# Shaping a helical minibinder against Nocardia peptide deformylase

The binder covers a patch of Nocardia peptide deformylase where loops and short helical stretches present arginines, tyrosines, prolines and aliphatic side chains. All structures and binding outcomes described here are computed, and none is measured.

Target sequence: MSEPIGGIARIGHPILRRLSASVGADGLEKFDLDELSRCLSAVLHRYRADGTAAPLVGTAVRVIAVDPANMCQVRRLSGVESGVLVHYDPELTPLAAETVLDYEACLCIPGVVGAVARPSSIHYRATTGDGEQVDWELHGRAARVVAHQVDHLDGVLFLDRAEPRSLCTPRALRTLYLKNIETARAALEF

Starting binder, a 65-residue design with three helices: SEELKALRKEANELADELRELIKEKGKSAETLEDIEDYLDNAKTTEDVEEYYIMVETLLTKVLLD

A model of the two together, with the target as the first chain:
């Protein structure tokens, strides 16, 4: 099975709103997981993305991919395939109530960034392609990137969580606010 | 073809902005090589639109890093 034509499901595509199926008992028989992993890796490499999820490449299964550069805090990084992290049936829970508001973007919504509050720290569990169990505490950027991808598996887009008044183009964030969230908060009143 | 020329111009201007951002951040220009190859092979308006999205996506990633 080859990459989807056109590459990425964009906002408006119904697959982005579906609840993805577990890889466990259901996913192994319904999906070509090797082809899926290749598609996800290709997307991360092509767009230099921080992460993606199976729905974005047309498959509603609980698989995410992350650029390992976002996971430097993990001493032993399990599940790397062709230079990207590929994890199955990921789960996370906040470790504390503290959240951090920061700008996010997504391949499915080109040209828009928005400020999203996310837990500053999470407990993260997943399975690798060769069956190893992952059990990590993630903080900061790593926690944000992973939480964003896991949301896709539940049909949640970052726009669903973003401060509506925070939305802007990447150019505006760069040129008007100098990539400073406090400047943007003051100007856009969010 | 007039539309295509205008779109190529916009895409190239965005790519120039990305190059400046990459320099400001001290990152390698190698990041752009395969994206620039895509534009060289782009023949339709749809191809150039995809190139624009690729450049914009990378600019956003570099910006947010």
């Amino acid at each position: 099975m080859s990459e989807p034509i056109g590459g990425i499901a964009r906002i408006g595509h119904p697959i982005l709103r579906r609840l993805s199926a577990s890889v466990g008992a259901d996913g192994l028989e319904k999906f070509d997981l090797d082809e899926l992993s290749r598609c996800l890796s290709a997307v991360l490499h092509r767009y230099r993305a921080d992460g993606t999820a199976a729905p974005l490449v047309g498959t509603a299964v609980r698989v995410i991919a992350v650029d390992p550069a976002n996971m430097c805090q993990v001493r032993r990084l399990s599940g790397v395939e062709s230079g990207v992290l590929v994890h199955y049936d990921p789960e996370l829970t906040p470790l504390a109530a503290e959240t951090v508001l920061d700008y996010e973007a997504c391949l499915c919504i080109p040209g828009v960034v928005g400020a999203v509050a996310r837990p500053s720290s999470i407990h993260y569990r997943a399975t690798t392609g060769d069956g190893e169990q992952v059990d990590w505490e993630l903080h900061g950027r790593a926690a944000r990137v992973v939480a964003h991808q896991v949301d896709h598996l539940d049909g949640v887009l970052f726009l669903d969580r973003a401060e509506p008044r925070s939305l802007c183009t990447p150019r505006a964030l760069r040129t008007l606010y100098l990539k400073n969230i406090e400047t943007a908060r003051a100007a856009l009143e969010f | 073809s007039e539309e295509l020329k205008a779109l190529r111009k916009e895409a190239n201007e965005l790519a120039d902005e990305l190059r400046e951002l990459i320099k400001e951040k001290g990152k390698s220009a190698e990041t752009l090589e395969d994206i620039e190859d895509y534009l060289d092979n782009a023949k339709t308006t749809e191809d150039v639109e995809e190139y624009y999205i690729m450049v914009e996506t990378l600019l956003t990633k570099v910006l947010l890093d």

Initially, the binder's third helix makes most of the contacts, while its first lies beside target Arg171 and Arg174 and its second beside target Arg48. Each candidate modifies the running best. Mutations are always in the binder, and target residues are identified as such.

## Glu50Asp/Thr60Ile

The predicted verdict on Glu50Asp/Thr60Ile is greatly improved binding. Both positions lie in helix 3. The shorter Asp50 keeps the hydrogen bond to target Tyr47, packs against it and adds a salt bridge to target Arg46. Thr60 only grazes target Ala105, Val113 and Pro170, whereas isoleucine settles against them, plausibly suiting this nonpolar patch better. Some contacts with target Arg48 are lost. The mutations share the credit, and both are carried forward.

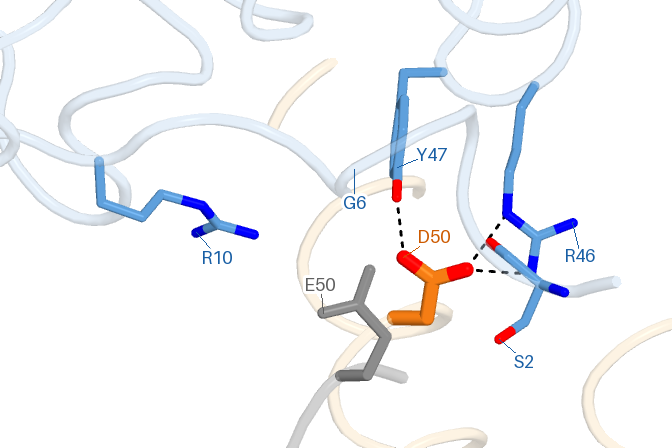
Glu50Asp near target Arg46 and Tyr47, with the old side chain gray, the new one orange and target residues blue. These views use one predicted model apiece and draw its polar contacts as dashes; the text counts only contacts that most of the models share.

## Lys27Ile/Ile53Leu/Leu59Phe

The binder with Lys27Ile/Ile53Leu/Leu59Phe is a predicted hit comparable to the running best. Loop position 27 makes no lasting contact either way. In helix 3, Leu53 adds target Leu107 to its neighbours Tyr47 and Pro110, while Phe59 extends from target Pro170 to Arg171 and Arg174. The wider packing brings no net advantage, so the running best stands.

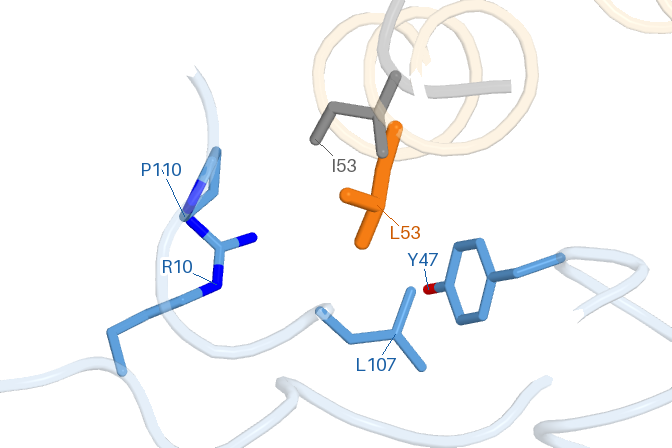
Ile53Leu beside target Tyr47, Leu107 and Pro110.

## Glu46Ser/Leu59Ala

Once Glu46Ser/Leu59Ala is introduced, the design becomes a much weaker binder in prediction, without a reliable bound arrangement. Glu46, in helix 3, has no steady target partner, but Leu59 rests on target Pro170. Trimming it to a methyl group probably sacrifices that packing, although the serine may contribute too.

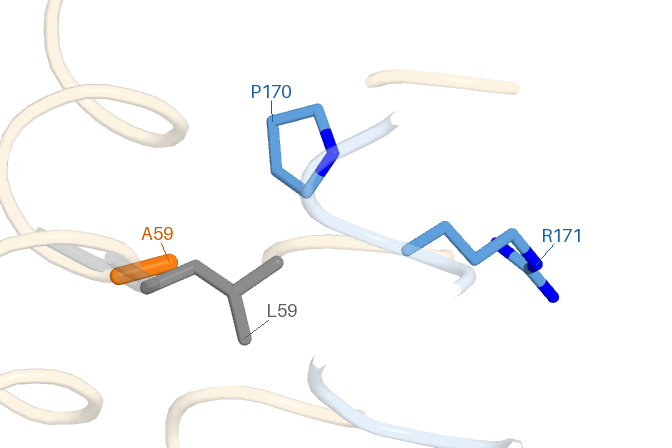
Leu59Ala near target Pro170 and Arg171.

## Ile53Asp/Leu63Lys

For Ile53Asp/Leu63Lys, the computed consequence for complex formation is a large loss, and the binder's placement becomes uncertain. Ile53 normally meets target Tyr47 and Pro110, and Leu63, near the end of helix 3, meets target Leu173 and Arg174. Both mutations put charge where hydrocarbon packed, likely making burial costly.

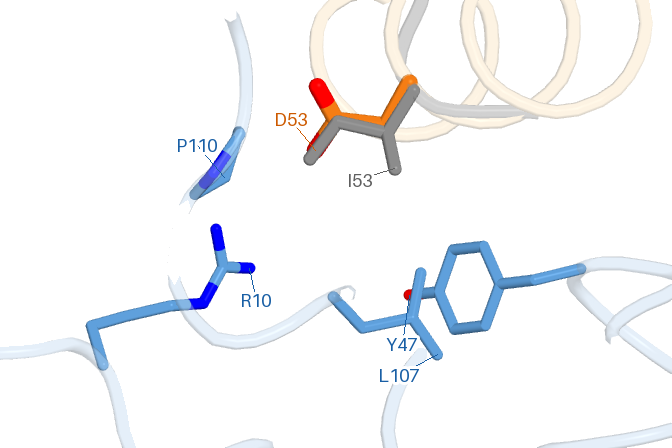
Ile53Asp, overlaid on the earlier pose, beside target Tyr47, Leu107 and Pro110.

## Glu17Asp/Glu46Ala/Lys61Pro

Compared with the running best, Glu17Asp/Glu46Ala/Lys61Pro produces far looser predicted binding and no trustworthy pose. Glu17, in helix 1, ordinarily pairs with target Arg171, while Lys61 bonds to the target's Arg48 backbone and Asp50 carboxylate. Proline can do neither and may distort helix 3. It is a likelier cause than the noncontacting position 46, though shortening Glu17 could also matter.

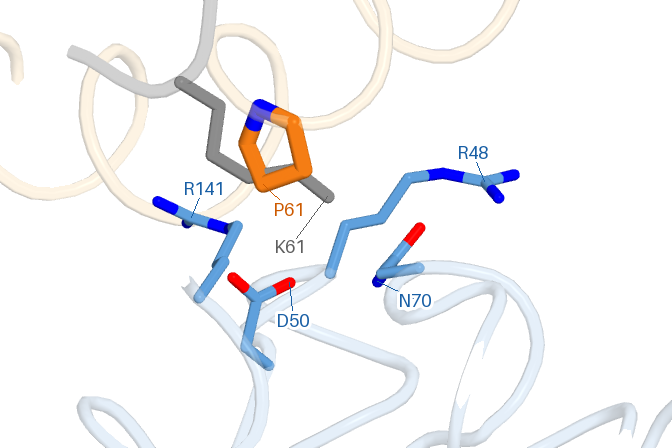
Lys61Pro near target Arg48 and Asp50.

## Asp47Glu/Ile53Leu

The computed verdict on Asp47Glu/Ile53Leu is essentially unchanged binding. Neither acid at binder position 47, in helix 3, engages the target steadily. Leu53 again reaches target Leu107, suggesting that this hydrophobic site accepts either isomer. Neither mutation is retained here.

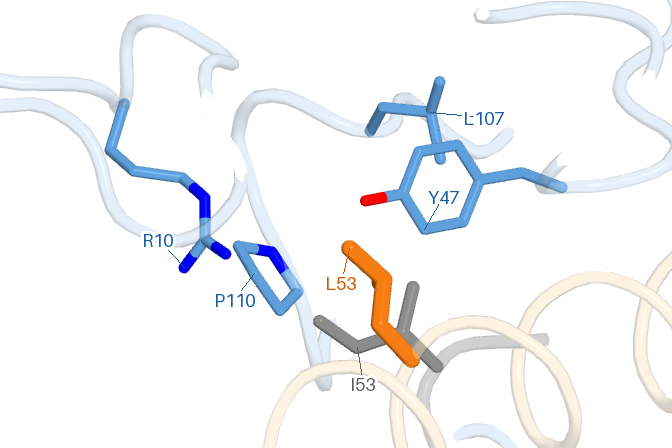
Ile53Leu among target Tyr47, Leu107 and Pro110.

## Glu13Arg/Glu46Arg/Asp47Leu

With Glu13Arg/Glu46Arg/Asp47Leu, the binder is modelled as a far weaker hit than the running best. Position 13 in helix 1 still only brushes target Arg171, the new Arg46 skims target Gly6 and Gly7, and Leu47 finds no partner. Elsewhere, packing shifts, and Ile53 leaves target Pro110. Direct contacts explain little, but replacing three acids and adding positive charge may be unfavourable opposite an arginine-rich surface.

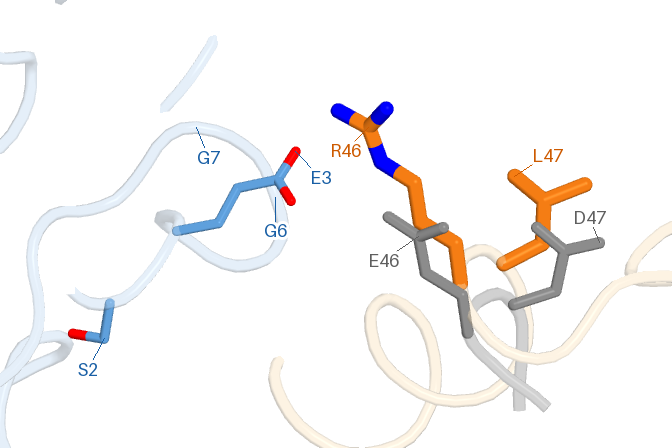
Glu46Arg/Asp47Leu near target Ser2, Glu3, Gly6 and Gly7.

## Asp34Asn/Asp50Leu/Leu64Val

After Asp34Asn/Asp50Leu/Leu64Val, the design is expected to be a much weaker binder, and it docks ambiguously. Asp34, in helix 2, has only marginal contact with target Arg48. The other changes look more serious: Leu50 cannot reproduce the polar bonds to target Arg46 and Tyr47, and the shorter Val64 may not span target Tyr103 and Tyr177 as leucine does.

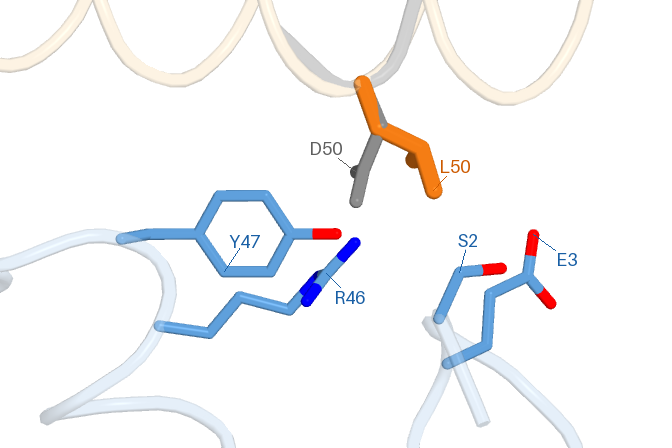
Asp50Leu, superimposed on the earlier pose, near target Arg46 and Tyr47.

## Glu10Ser/Leu63Ala

Glu10Ser/Leu63Ala brings a large predicted loss in complex formation, leaving the binding geometry unresolved. Glu10, in helix 1, scarcely reaches target Arg171, whereas Leu63 sits against target Leu173 and Arg174. Alanine adds no charge, so this result suggests that position 63 needs hydrophobic bulk.

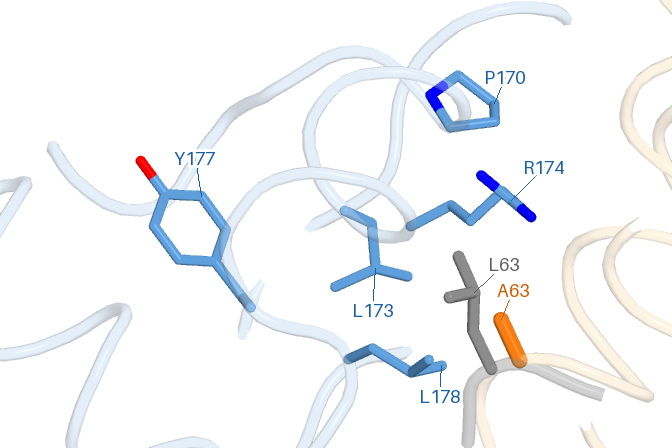
Leu63Ala near target Pro170, Leu173, Arg174 and Tyr177.

## Thr57Ile/Ile60Glu/Leu63Lys

Relative to the running best, Thr57Ile/Ile60Glu/Leu63Lys gives much looser modelled binding, with no dependable placement. Thr57 lightly touches target Tyr47, Arg48 and Leu107, and the effect of enlarging it cannot be separated. Glu60 would press a carboxylate against target Ala105, Val113 and Pro170, which offer no countercharge, while Lys63 again replaces a packing leucine.

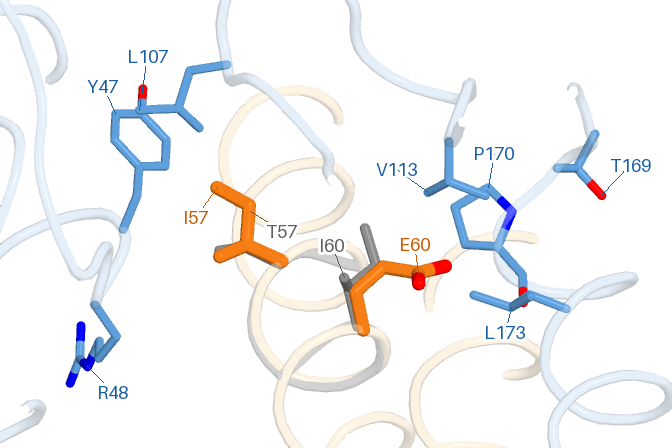
Thr57Ile/Ile60Glu, placed on the earlier pose, near target Tyr47, Leu107, Val113 and Pro170.

## Glu24Asn/Leu64Asn

The verdict on Glu24Asn/Leu64Asn is sharply reduced predicted binding, without a credible pose. Neutralising Glu24 in helix 1 removes the charge that pairs with target Arg174. At the tip of helix 3, a polar amide is probably a poor substitute for leucine against target Tyr103 and Tyr177. Either change could be responsible.

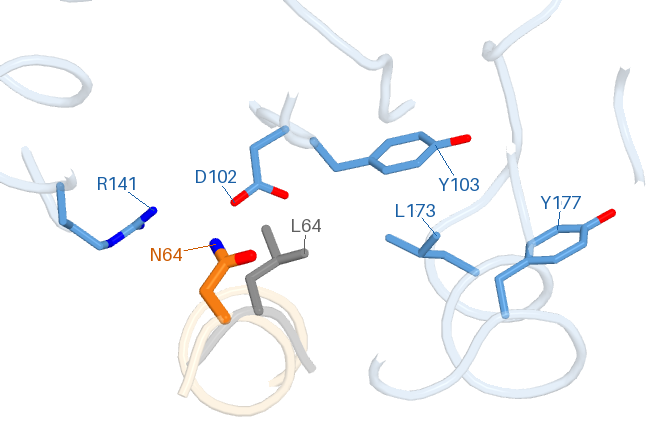
Leu64Asn near target Tyr103, Leu173 and Tyr177.

## Glu20Lys/Glu56Lys/Leu64Asn

The binder carrying Glu20Lys/Glu56Lys/Leu64Asn is predicted to be a far weaker hit, again with an uncertain position. Glu20 only skirts target Arg174, but lysine there may repel it. Glu56, in helix 3, hydrogen-bonds to the backbone of target Gly111 and leans on Pro170, and lysine cannot accept a hydrogen bond as a carboxylate does. Asn64 presumably compounds these problems.

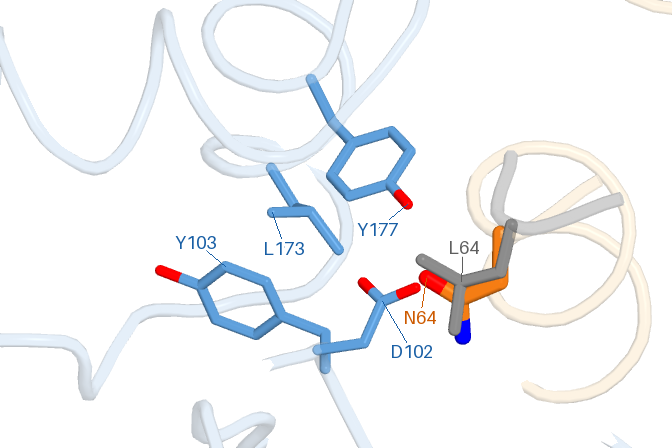
Leu64Asn, mapped onto the earlier pose, beside target Tyr103, Leu173 and Tyr177.

## Glu17Trp/Leu59Tyr

Once Glu17Trp/Leu59Tyr is introduced, the model indicates a much weaker binder. Trp17 still packs on target Arg171 and makes a backbone hydrogen bond with target Arg174, but the salt bridge disappears, as does the contact between binder Leu14 and target Arg171. Tyr59 touches target Pro170 and Arg174. Since phenylalanine is tolerated there, the lost charge pair is a reasonable suspect, though tyrosine's hydroxyl is not excluded.

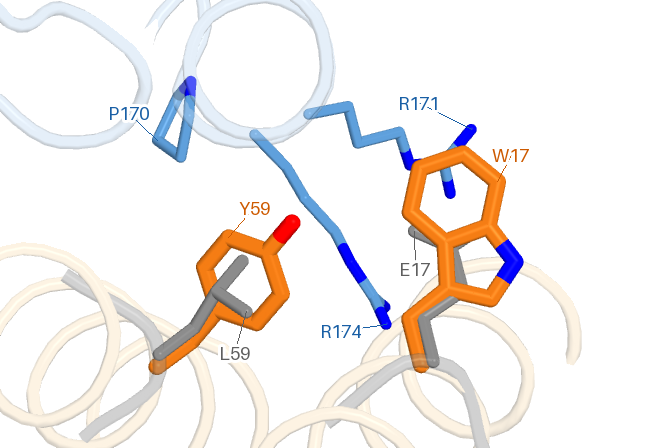
Glu17Trp/Leu59Tyr beside target Pro170, Arg171 and Arg174.

## Glu10Asp/Glu24Gly/Thr31Gln

The modelled consequence of Glu10Asp/Glu24Gly/Thr31Gln for complex formation is a large loss. Asp10 remains peripheral to target Arg171, and Gln31 in helix 2 packs on target Arg48 as threonine does. Gly24 forfeits the salt bridge to target Arg174 and may loosen helix 1. Glu17 picks up that arginine, apparently without compensating.

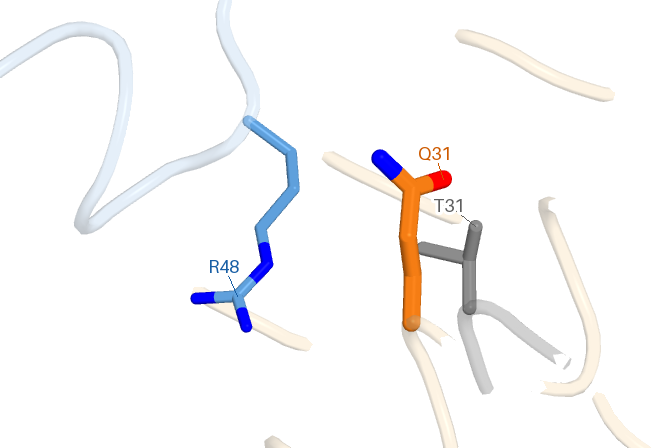
Thr31Gln beside target Arg48.

## Asp50Glu/Glu56Asp/Thr57Gln

Against the running best, Asp50Glu/Glu56Asp/Thr57Gln yields far looser computed binding. Glu50 preserves the bonds to target Arg46 and Tyr47, Asp56 keeps target Gly111 but loses Pro170, and Gln57 packs on target Tyr47 and Leu107. Although some contacts appear elsewhere, Lys61 loses its bond to the target Arg48 backbone and Leu64 leaves target Tyr177. Altered side-chain lengths may reseat helix 3 despite conserving charge.

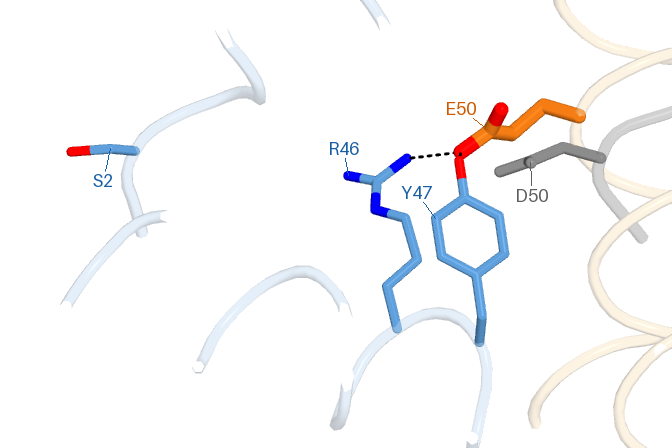
Asp50Glu near target Arg46 and Tyr47.

## Glu56Asp/Lys61Glu/Leu63Glu

For Glu56Asp/Lys61Glu/Leu63Glu, the predicted verdict is greatly reduced binding, and no convincing complex emerges. Besides shortening the partner of target Gly111, this candidate turns the attraction between Lys61 and target Asp50 into likely repulsion and puts an acid against target Leu173. Negative charge thus seems useful only in particular places.

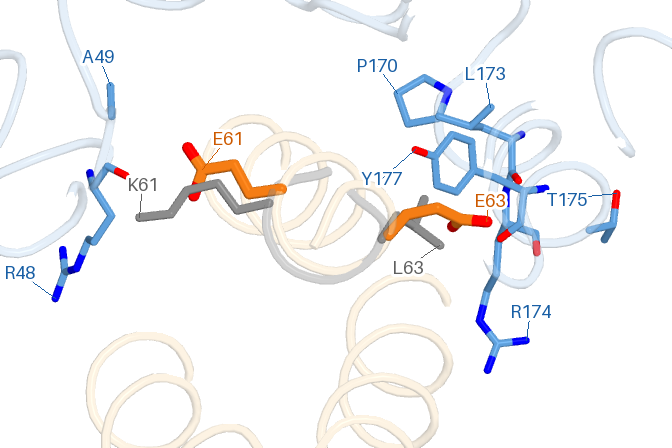
Lys61Glu/Leu63Glu, laid over the earlier pose, near target Arg48, Leu173 and Arg174.

## Ile35Met/Ile53Leu/Leu59Phe

The binder with Ile35Met/Ile53Leu/Leu59Phe is a stronger predicted hit than the running best. Leu53 again adds target Leu107, and the Phe59 ring lies against target Pro170, Arg171 and Arg174. In helix 2, Met35 touches target Arg48 less than isoleucine does. The same Leu53/Phe59 pair gives no gain alongside Lys27Ile, and the contacts do not explain the difference. All three mutations are carried forward.

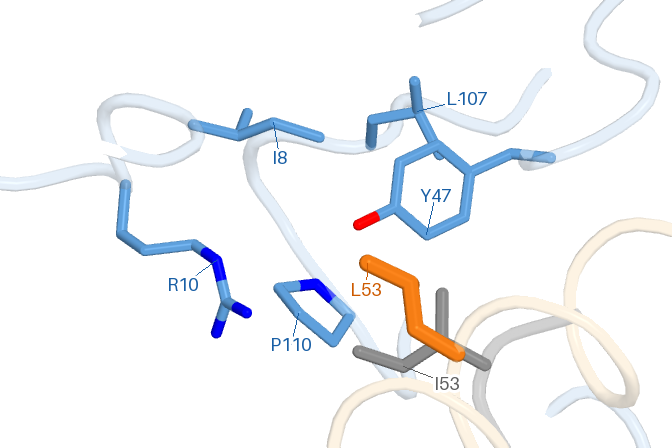
Ile53Leu against target Tyr47, Leu107 and Pro110.

## Glu20Tyr/Thr31Val/Leu64Phe

With Glu20Tyr/Thr31Val/Leu64Phe introduced, the design becomes a far weaker binder by prediction. Tyr20 packs on target Arg174, Val31 stays on target Arg48, and Phe64 adds target Leu173 to Tyr103 and Tyr177. Yet binder Tyr38 no longer packs on target Arg46, and Lys61 loses a salt bridge to target Asp67. The larger rings may shift the binder, outweighing the new contacts.

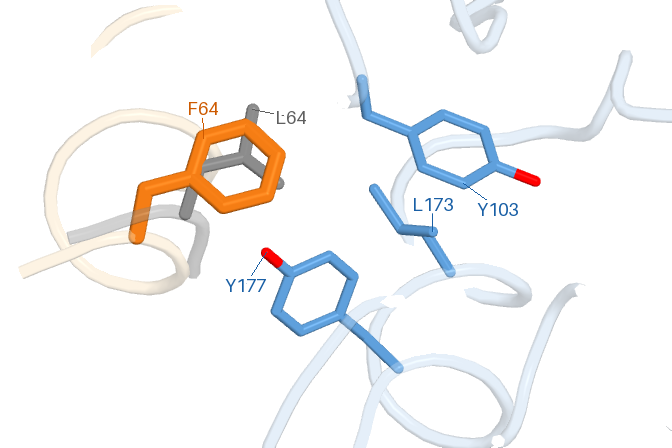
Leu64Phe among target Tyr103, Leu173 and Tyr177.

## The resulting design

The overall best carries Ile35Met/Glu50Asp/Ile53Leu/Leu59Phe/Thr60Ile. It has a confidently modelled interface and is predicted to bind far better than the starting design.

Final sequence: SEELKALRKEANELADELRELIKEKGKSAETLEDMEDYLDNAKTTEDVEDYYLMVETLFIKVLLD

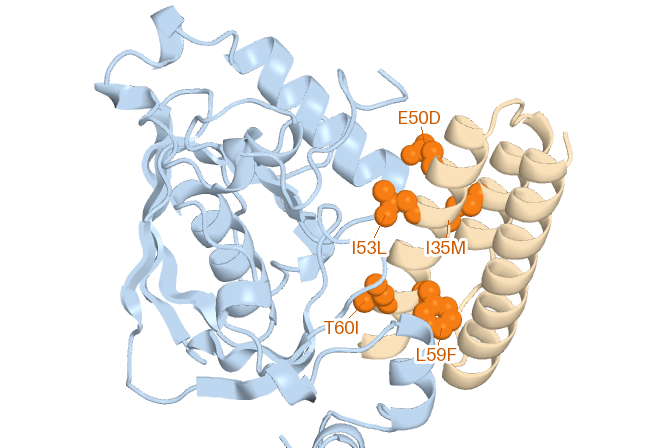
The whole final complex, with the target pale blue, the binder pale orange and side chains differing from the start as orange spheres.

## What the target asks of a binder

The predictions favour a hydrophobic face on helix 3: leucine or isoleucine at 53 against target Tyr47 and Pro110, phenylalanine or leucine at 59 on target Pro170, isoleucine at 60 against target Ala105 and Val113, and leucines at 63 and 64 against target Leu173, Tyr103 and Tyr177.

Around this face, they favour precisely placed charges. Binder Asp50 serves target Arg46 and Tyr47, Glu56 the target Gly111 backbone, and Lys61 target Asp50 and Asp67, while Glu17 and Glu24 pair with target Arg171 and Arg174.

They disfavour charged, polar or undersized replacements in the hydrophobic face, proline within helix 3, and loss of the acids facing the arginines. Extra aromatic bulk is no assurance of a gain. Because every candidate combines mutations, these preferences remain inferences about individual positions.